# Fitting a nanobody to a DUF6930 protein

A surface that mixes greasy side chains with exposed backbone poses a chemical problem: covering it sheds water from both, and polar groups that lose water need new partners. This site, on a DUF6930 domain-containing protein from Pseudomonadota, spread that mixture across loops, strands and helices.

Target sequence: MPIEPSDYAHNEAWLLFQLNEAPVMTEADGDFNAMAIMEVATGMIFGMELVQVSMSGLPEFLSRKLLADAEGQSGSRPQKLFIATEYHADDLVKVAEAMGIEVERVPAKDLSGITQEAREGFAAHVSGGRIQ

Starting nanobody, 122 residues: QVQLVESGGGVVQAGGSLRLSCAASGSGFKLVVAAWYRQAPGNVRRLVAAIRIASGSTNYEDSVRGRFTISRDNAENTVSLQMNSLKPEDTAIYYCNVLLFDLSSIRFVNSWGQGTQVTVSS

Structure prediction before any mutation:
């Protein structure tokens, strides 16, 4: 079932998603995925990190940074965090659960609608797959 | 640098109106999402209204639906909250929260205003 903003109260749920469709290529540091935390009801993004494609998902140190930054920016924690079933995030799950956040795995297709505007905005400014 | 300037707060009698404004000054950013939150004494900060700038889609707290209207002015990078039929329970500090896309760094940036007091007397 697609995740719809109107089905959630504010701060009931956040979601983790990938902003980029194709890896963001760099000349010096390898290729990256851009991972973001969105508050479901508003579409507000409170956290974003670049993760090297060579890594197996989100490592613990980036998982802690991403969730701590999102909490710091929002001033709160959600009840629930959605993560695509297909995304390897075992360390992020561990960190979120230690913070008292329930993690729910959903098919990536259920996140596509709610994240579309952010992903399209990102893509429009990363033409050619490069970050300046 | 982006600077948020909030205005429009104050004291008003029940049944009155106020218009809050939040202006994002600076260049090289696109406003993506804007929201107003409020915090009454002894309570947590709660969402009042949000607007997605590209689509114009809005979200409202149930207690303000039909009385408050969030709106955008893309030319001025300004978001407003028109508050009508104000009640004493609307008394709170109101905060603007914005999501900006920084065109130069290709990053989403979240920023909070300093807050403006709204007091509704009976």
């Amino acid at each position: 079932m697609p995740i719809e903003p109107s089905d959630y109260a504010h701060n009931e749920a956040w979601l983790l998603f990938q902003l980029n469709e194709a890896p963001v290529m760099t000349e010096a540091d390898g290729d990256f995925n851009a991972m973001a935390i969105m508050e479901v009801a508003t579409g507000m993004i409170f956290g974003m990190e670049l993760v090297q494609v060579s890594m197996s998902g989100l490592p613990e140190f980036l998982s802690r940074k991403l969730l701590a930054d999102a909490e710091g920016q929002s001033g709160s924690r959600p009840q629930k965090l959605f993560i695509a079933t297909e995304y390897h995030a075992d360390d992020l799950v561990k960190v979120a659960e230690a913070m008292g956040i329930e993690v729910e795995r959903v098919p990536a297709k259920d996140l596509s609608g709610i994240t579309q505007e952010a992903r399209e905005g990102f893509a429009a400014h990363v033409s050619g797959g490069r970050i300046q | 640098q982006v600077q948020l300037v909030e205005s429009g707060g104050g004291v008003v009698q029940a049944g009155g109106s106020l218009r809050l404004s939040c202006a994002a000054s600076g260049s090289g950013f696109k406003l993506v999402v804007a929201a107003w939150y409020r915090q009454a004494p002894g309570n947590v900060r709660r969402l009042v209204a949000a607007i997605r700038i590209a689509s114009g889609s809005t979200n409202y707290e149930d207690s303000v639906r039909g009385r408050f209207t969030i709106s955008r002015d893309n030319a001025e990078n300004t978001v407003s909250l028109q508050m009508n039929s104000l009640k004493p329970e609307d008394t709170a500090i109101y905060y603007c929260n914005v999501l900006l896309f920084d065109l130069s760094s290709i990053r989403f940036v979240n920023s909070w205003g300093q807050g403006t007091q709204v007091t509704v007397s009976s």

Structures and outcomes alike were computed, with nothing measured in a lab. Each mutant was made from the best nanobody so far, called the parent sequence.

## 1. p.Lys30Tyr, p.Ser104Asp and p.Val109Lys

The binder's Lys30, in the CDR1 loop, grazed target His125, while Ser104 and Val109 in CDR3 had no lasting contacts. The trio was worth a look, because it improved predicted binding, and it entered the parent sequence.

The new Tyr30 lay against target Gly121 and His125 and hydrogen-bonded to the Phe122 backbone. The other two positions still made no stable contact, while binder Ser55 gained hydrogen bonds to target Glu117. Tyrosine, offering both a ring and a hydroxyl, was the likeliest contributor, but it was not tested alone.

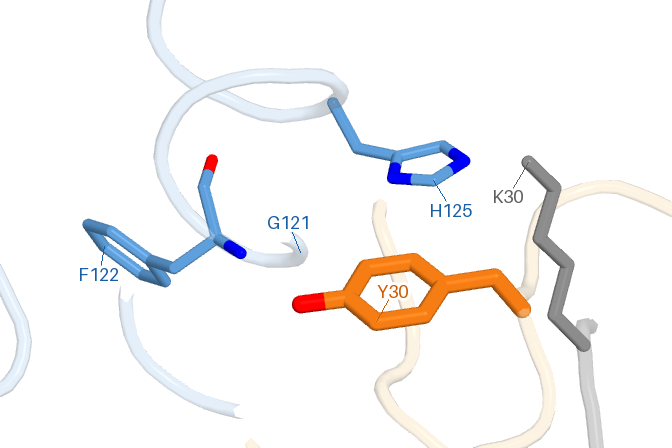
p.Lys30Tyr beside target Gly121, Phe122 and His125, with the old side chain gray, the new one orange and target residues blue. Each close-up shows one of several predicted models, with close polar atoms joined by dashes; the text goes by what most predictions agree on, which may be fewer bonds.

## 2. p.Ser55Leu and p.Leu99Pro

Ser55 in CDR2 hydrogen-bonded to target Glu117, and Leu99 in CDR3 rested on target Met44 and Ile45. Once both changes were introduced, the nanobody became a far weaker predicted binder, and the mutant was dropped.

Both replacements kept their neighbours, but Leu55 lacked serine's side-chain hydrogen bond. That loss may have hurt, or proline may have strained the base of CDR3.

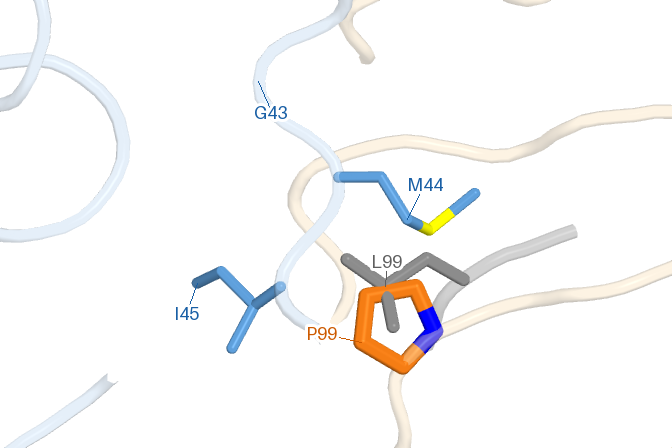
p.Leu99Pro beside target Gly43, Met44 and Ile45.

## 3. p.Ile106Phe and p.Arg107Gly

In CDR3, Ile106 touched target Ile131, and Arg107 hydrogen-bonded to the backbone of target Met48. Benchmarked against the parent sequence, this mutant ranked higher for predicted binding and replaced it.

Phe106 reached a hydrophobic patch formed by target Val24, Met48, Leu50, Phe122, Val126 and Ile131, while Gly107 gave up the hydrogen bond. The gain could have reflected broader packing or a loop that settled more easily without isoleucine; the paired changes left the cause open.

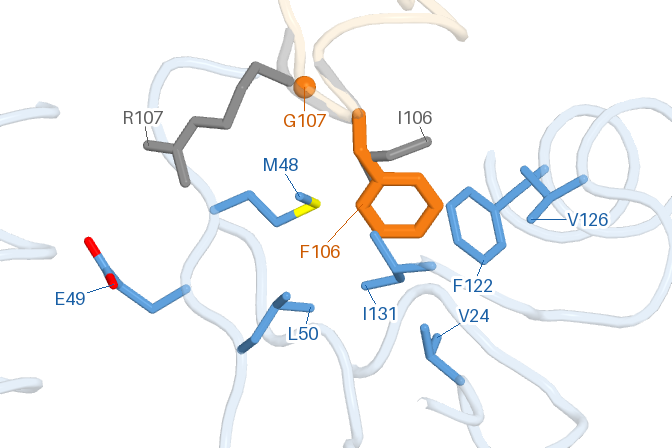
p.Ile106Phe and p.Arg107Gly among target Val24, Met48, Leu50, Phe122, Val126 and Ile131.

## 4. p.Leu99Asn

Binder Leu99 offered target Met44 and Ile45 only nonpolar contact. For this change, the predicted outcome was a gain of affinity, and it was carried forward.

Asn99 kept both neighbours and added a hydrogen bond to the backbone of target Ile45. Close to leucine in size, it probably satisfied a polar group without crowding the site.

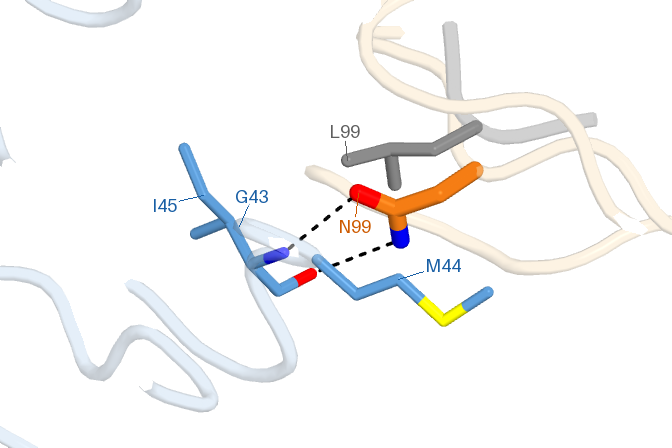
p.Leu99Asn beside target Gly43, Met44 and Ile45.

## 5. p.Ala35Tyr

Ala35 in CDR1 just brushed target Met44. Should it become tyrosine, the prediction ran, recognition would deteriorate, so alanine stayed.

Tyr35 contacted target Thr42 and Met44 and hydrogen-bonded to the former, but binder Val33 and Tyr37 lost their packing against target Met44 and His10, respectively. The ring seemingly made its contacts at its neighbours' expense.

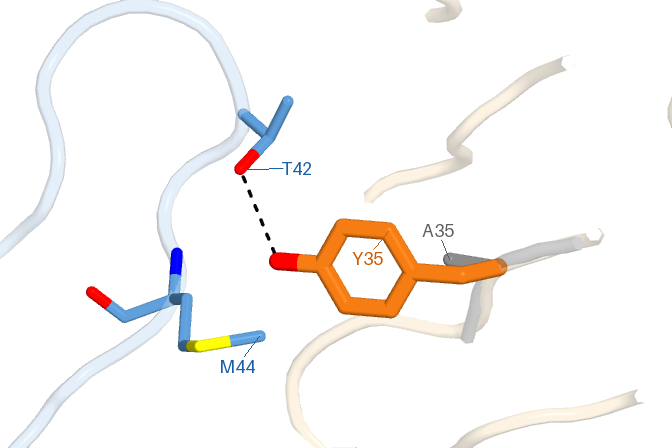
p.Ala35Tyr beside target Thr42 and Met44.

## 6. p.Asn99Tyr and p.Phe108Ile

Binder Asn99 held the backbone of target Ile45. Phe108, also in CDR3, covered target Leu19, Ile45 and Met48, and its backbone hydrogen-bonded to target Gln73. Following these changes, the modelled complex showed severely impaired binding, and both were discarded.

The nanobody could not be placed reliably, leaving no contacts to interpret. Tyrosine may have been too bulky for position 99.

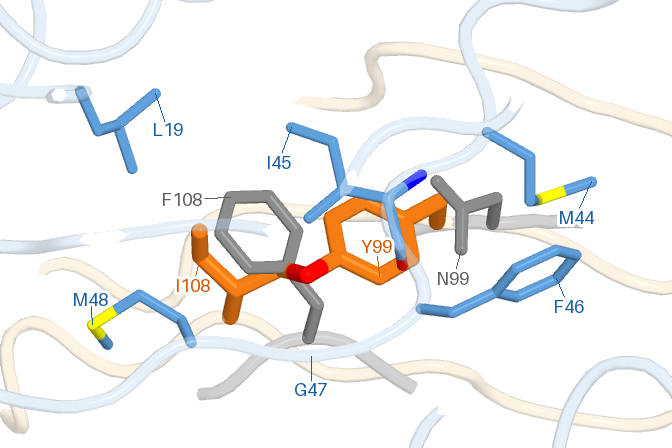
p.Asn99Tyr and p.Phe108Ile near target Leu19, Met44, Ile45 and Met48.

## 7. p.Ser57Ala, p.Phe106Gly and p.Gly107Arg

Ser57 in CDR2 had no stable partner, binder Phe106 covered the hydrophobic patch, and Gly107 skimmed target Met48. This set deserved attention, because it hardly moved predicted binding. The parent sequence stood.

Gly106 only grazed target Met48 and Ile131, and the other replacements made no lasting contact. Binder Val32 and Asn59 gained some packing, but the contacts did not explain why losing the ring cost so little.

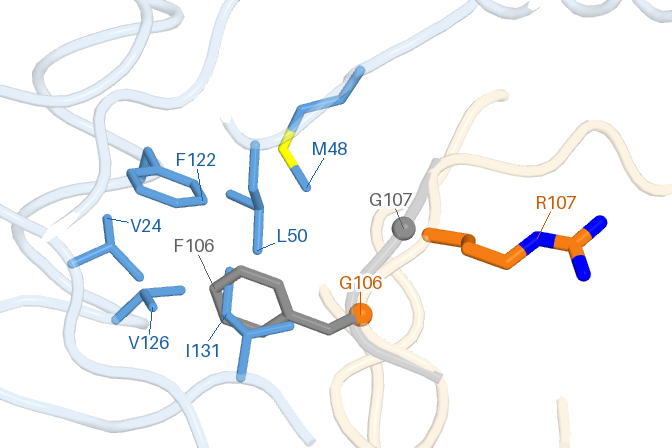
p.Phe106Gly and p.Gly107Arg near target Val24, Met48, Phe122 and Ile131.

## 8. p.Phe108Tyr

Binder Phe108 sat against target Leu19, Ile45 and Met48. Once a hydroxyl was added, the nanobody was predicted to bind neither appreciably tighter nor weaker, and the change was not kept.

Tyr108 retained that packing, suggesting room for the hydroxyl, though its backbone bond to target Gln73 disappeared.

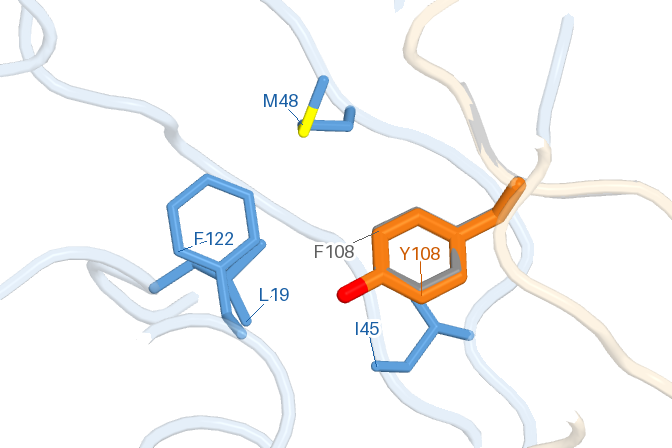
p.Phe108Tyr beside target Leu19, Ile45, Met48 and Phe122.

## 9. p.Phe108Met

Here a flexible chain replaced the same ring over target Leu19, Ile45 and Met48. Compared with the parent sequence, the mutant ranked about equally for predicted binding and was set aside.

Met108 contacted only target Ile45, so neither an aromatic ring nor its wider reach appeared essential.

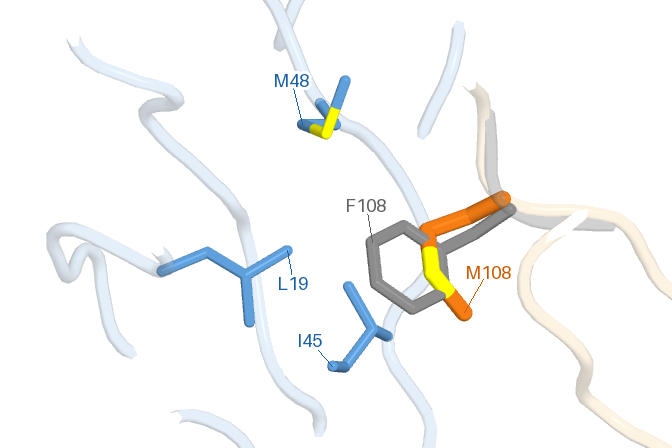
p.Phe108Met beside target Leu19, Ile45 and Met48.

## 10. p.Tyr30His, p.Phe108Pro and p.Asn110Asp

Binder Tyr30 bonded to target Phe122, binder Phe108 lay over target Leu19, Ile45 and Met48, and Asn110 in CDR3 brushed target Phe46 and Gln73. The predicted outcome was a loss of affinity, and nothing was carried forward.

His30 kept only target His125, Pro108 lost target Leu19 and Gln73, and Asp110 hydrogen-bonded to Gln73 instead. Losing tyrosine's bond or stiffening CDR3 with proline could have outweighed that addition.

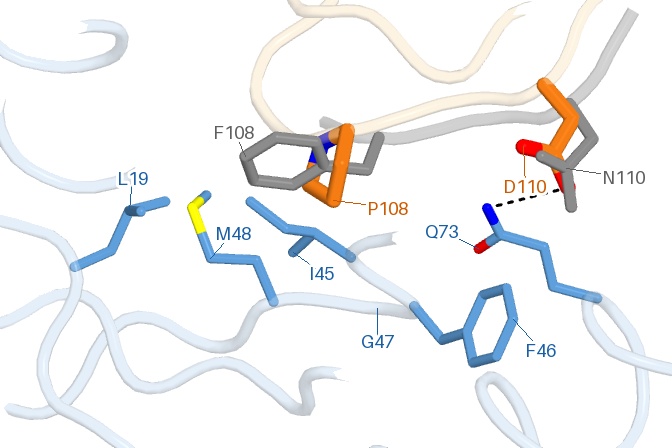
p.Phe108Pro and p.Asn110Asp near target Leu19, Ile45, Met48 and Gln73.

## 11. p.Asn59Glu, p.Asn99Glu and p.Phe108Leu

Asn59 in CDR2 and Asn99 in CDR3 bonded to the target backbone at Ala41 and Ile45, respectively, with binder Phe108 also touching Ile45. Were all three changed, recognition was expected to deteriorate sharply, so the parent sequence remained.

No trustworthy binding arrangement emerged. Glutamate's charge is costly to bury and its side chain normally cannot donate a hydrogen bond, which made both glutamates plausible culprits.

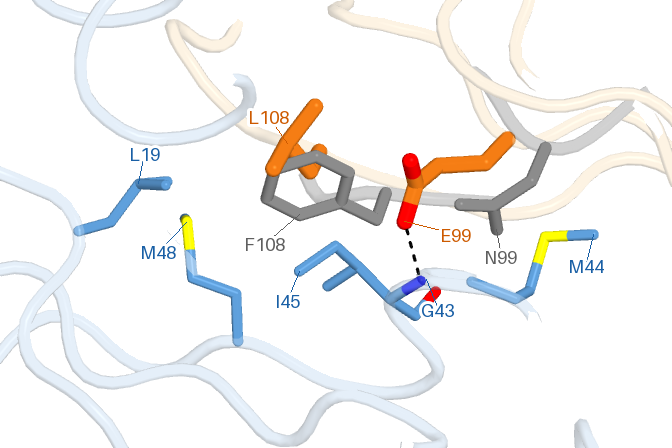
p.Asn99Glu and p.Phe108Leu near target Leu19, Met44, Ile45 and Met48.

## 12. p.Asn59Ser, p.Asn99Phe and p.Phe108His

These changes replaced the same two backbone-binding asparagines and the ring beside target Ile45. Following them, the complex showed greatly impaired binding in the prediction, and the mutant was dropped.

Ser59 and Phe99 lost the backbone bonds, as did binder Tyr30, although His108 gained one to target Met48. A bulky residue at position 99 was again a suspect.

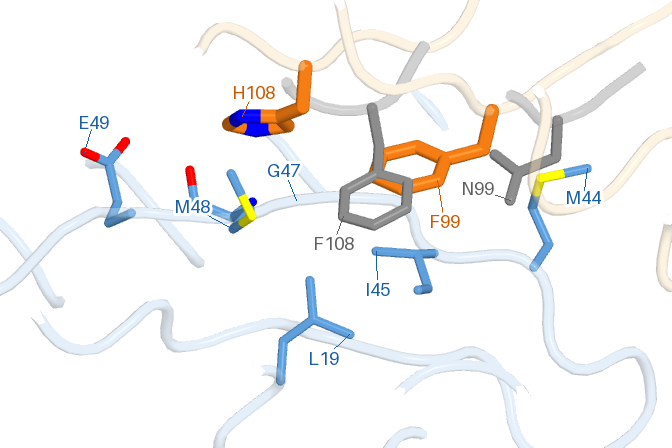
p.Asn99Phe and p.Phe108His near target Met44, Ile45 and Met48.

## 13. p.Tyr30Met, p.Arg52Met and p.Asn110Ser

Binder Tyr30 and CDR2's Arg52 bonded to the target backbone at Phe122 and Val40, respectively, while binder Asn110 skimmed target Phe46 and Gln73. The combination merited a look, because it impaired predicted binding. It was not kept.

Met30 still touched target Gly121 and His125, Met52 leaned on target Glu117, and Ser110 remained peripheral. Both backbone bonds vanished, and packing alone probably could not replace them.

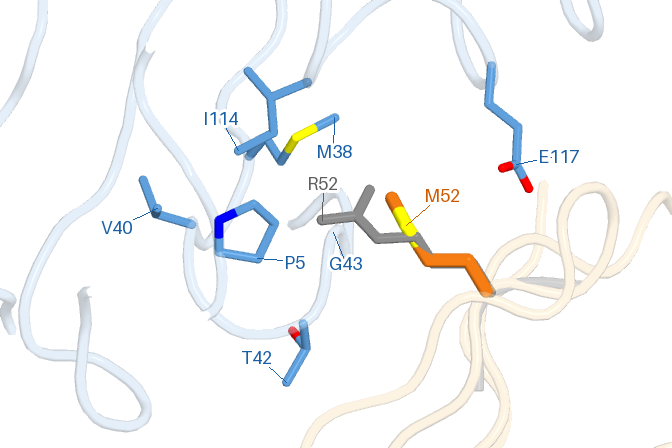
p.Arg52Met near target Val40, Thr42 and Glu117.

## 14. p.Ala54Gly

Ala54 in CDR2 touched target Glu117 and hydrogen-bonded to it through its own backbone. Once glycine was introduced, the nanobody was about as tight a predicted binder as before, and alanine stayed.

Gly54 lost the packing but kept the bond, suggesting that the methyl group contributed little.

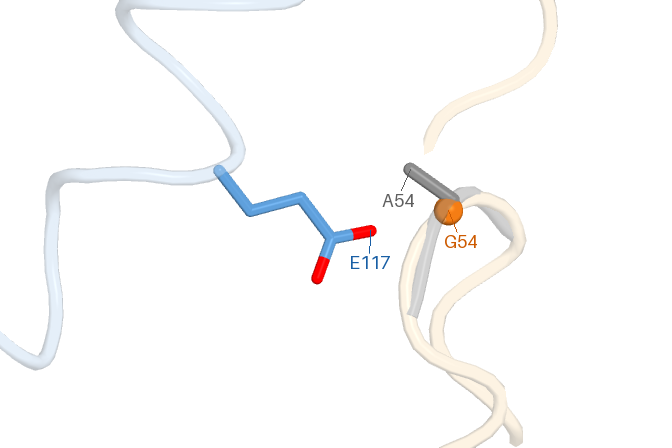
p.Ala54Gly beside target Glu117.

## 15. p.Asn59Ser, p.Phe101Gln and p.Phe108His

Binder Asn59 bonded to target Ala41, Phe101 in CDR3 bridged target Met48 and Phe122, and binder Phe108 covered target Leu19, Ile45 and Met48. Set against the parent sequence, the mutant ranked lower for predicted binding and was discarded.

Ser59 lost its bond, Gln101 lost target Met48, and His108 lost target Leu19 and Gln73. Mutant 12 shared two of these changes and fell further, hinting that p.Asn99Phe cost more than p.Phe101Gln.

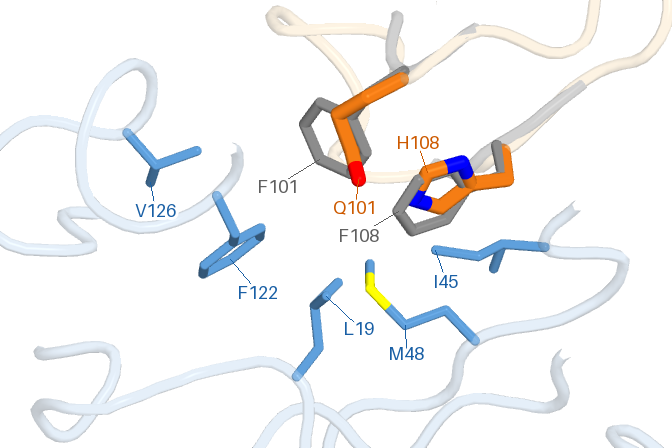
p.Phe101Gln and p.Phe108His near target Leu19, Ile45, Met48 and Phe122.

## What this target wants

The best design was mutant 4, predicted to bind far better than the start. It carried p.Lys30Tyr, p.Leu99Asn, p.Ser104Asp, p.Ile106Phe, p.Arg107Gly and p.Val109Lys.

Final sequence: QVQLVESGGGVVQAGGSLRLSCAASGSGFYLVVAAWYRQAPGNVRRLVAAIRIASGSTNYEDSVRGRFTISRDNAENTVSLQMNSLKPEDTAIYYCNVNLFDLDSFGFKNSWGQGTQVTVSS

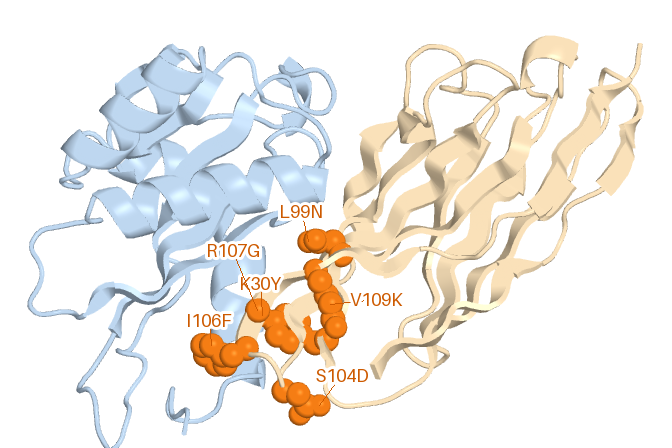
The final complex, with the target pale blue, the binder pale orange and side chains that differ from the start as orange spheres.

The predictions favored hydrogen bonds to the target's backbone, surrounded by hydrophobic packing. The clearest case was a compact amide, binder Asn99, against target Ile45. The binder's Tyr30, Arg52 and Asn59 made similar bonds, Ser55 engaged target Glu117, and binder Phe101 supplied packing, though these were only changed in combinations.

Other binder positions were more forgiving. Position 108 accepted phenylalanine, tyrosine or methionine, 54 accepted glycine, and even the well-packed Phe106 was dispensable in one combination.

The predictions argued against a large ring at binder position 35 and, from combined changes only, against proline, glutamate or aromatic residues at 99.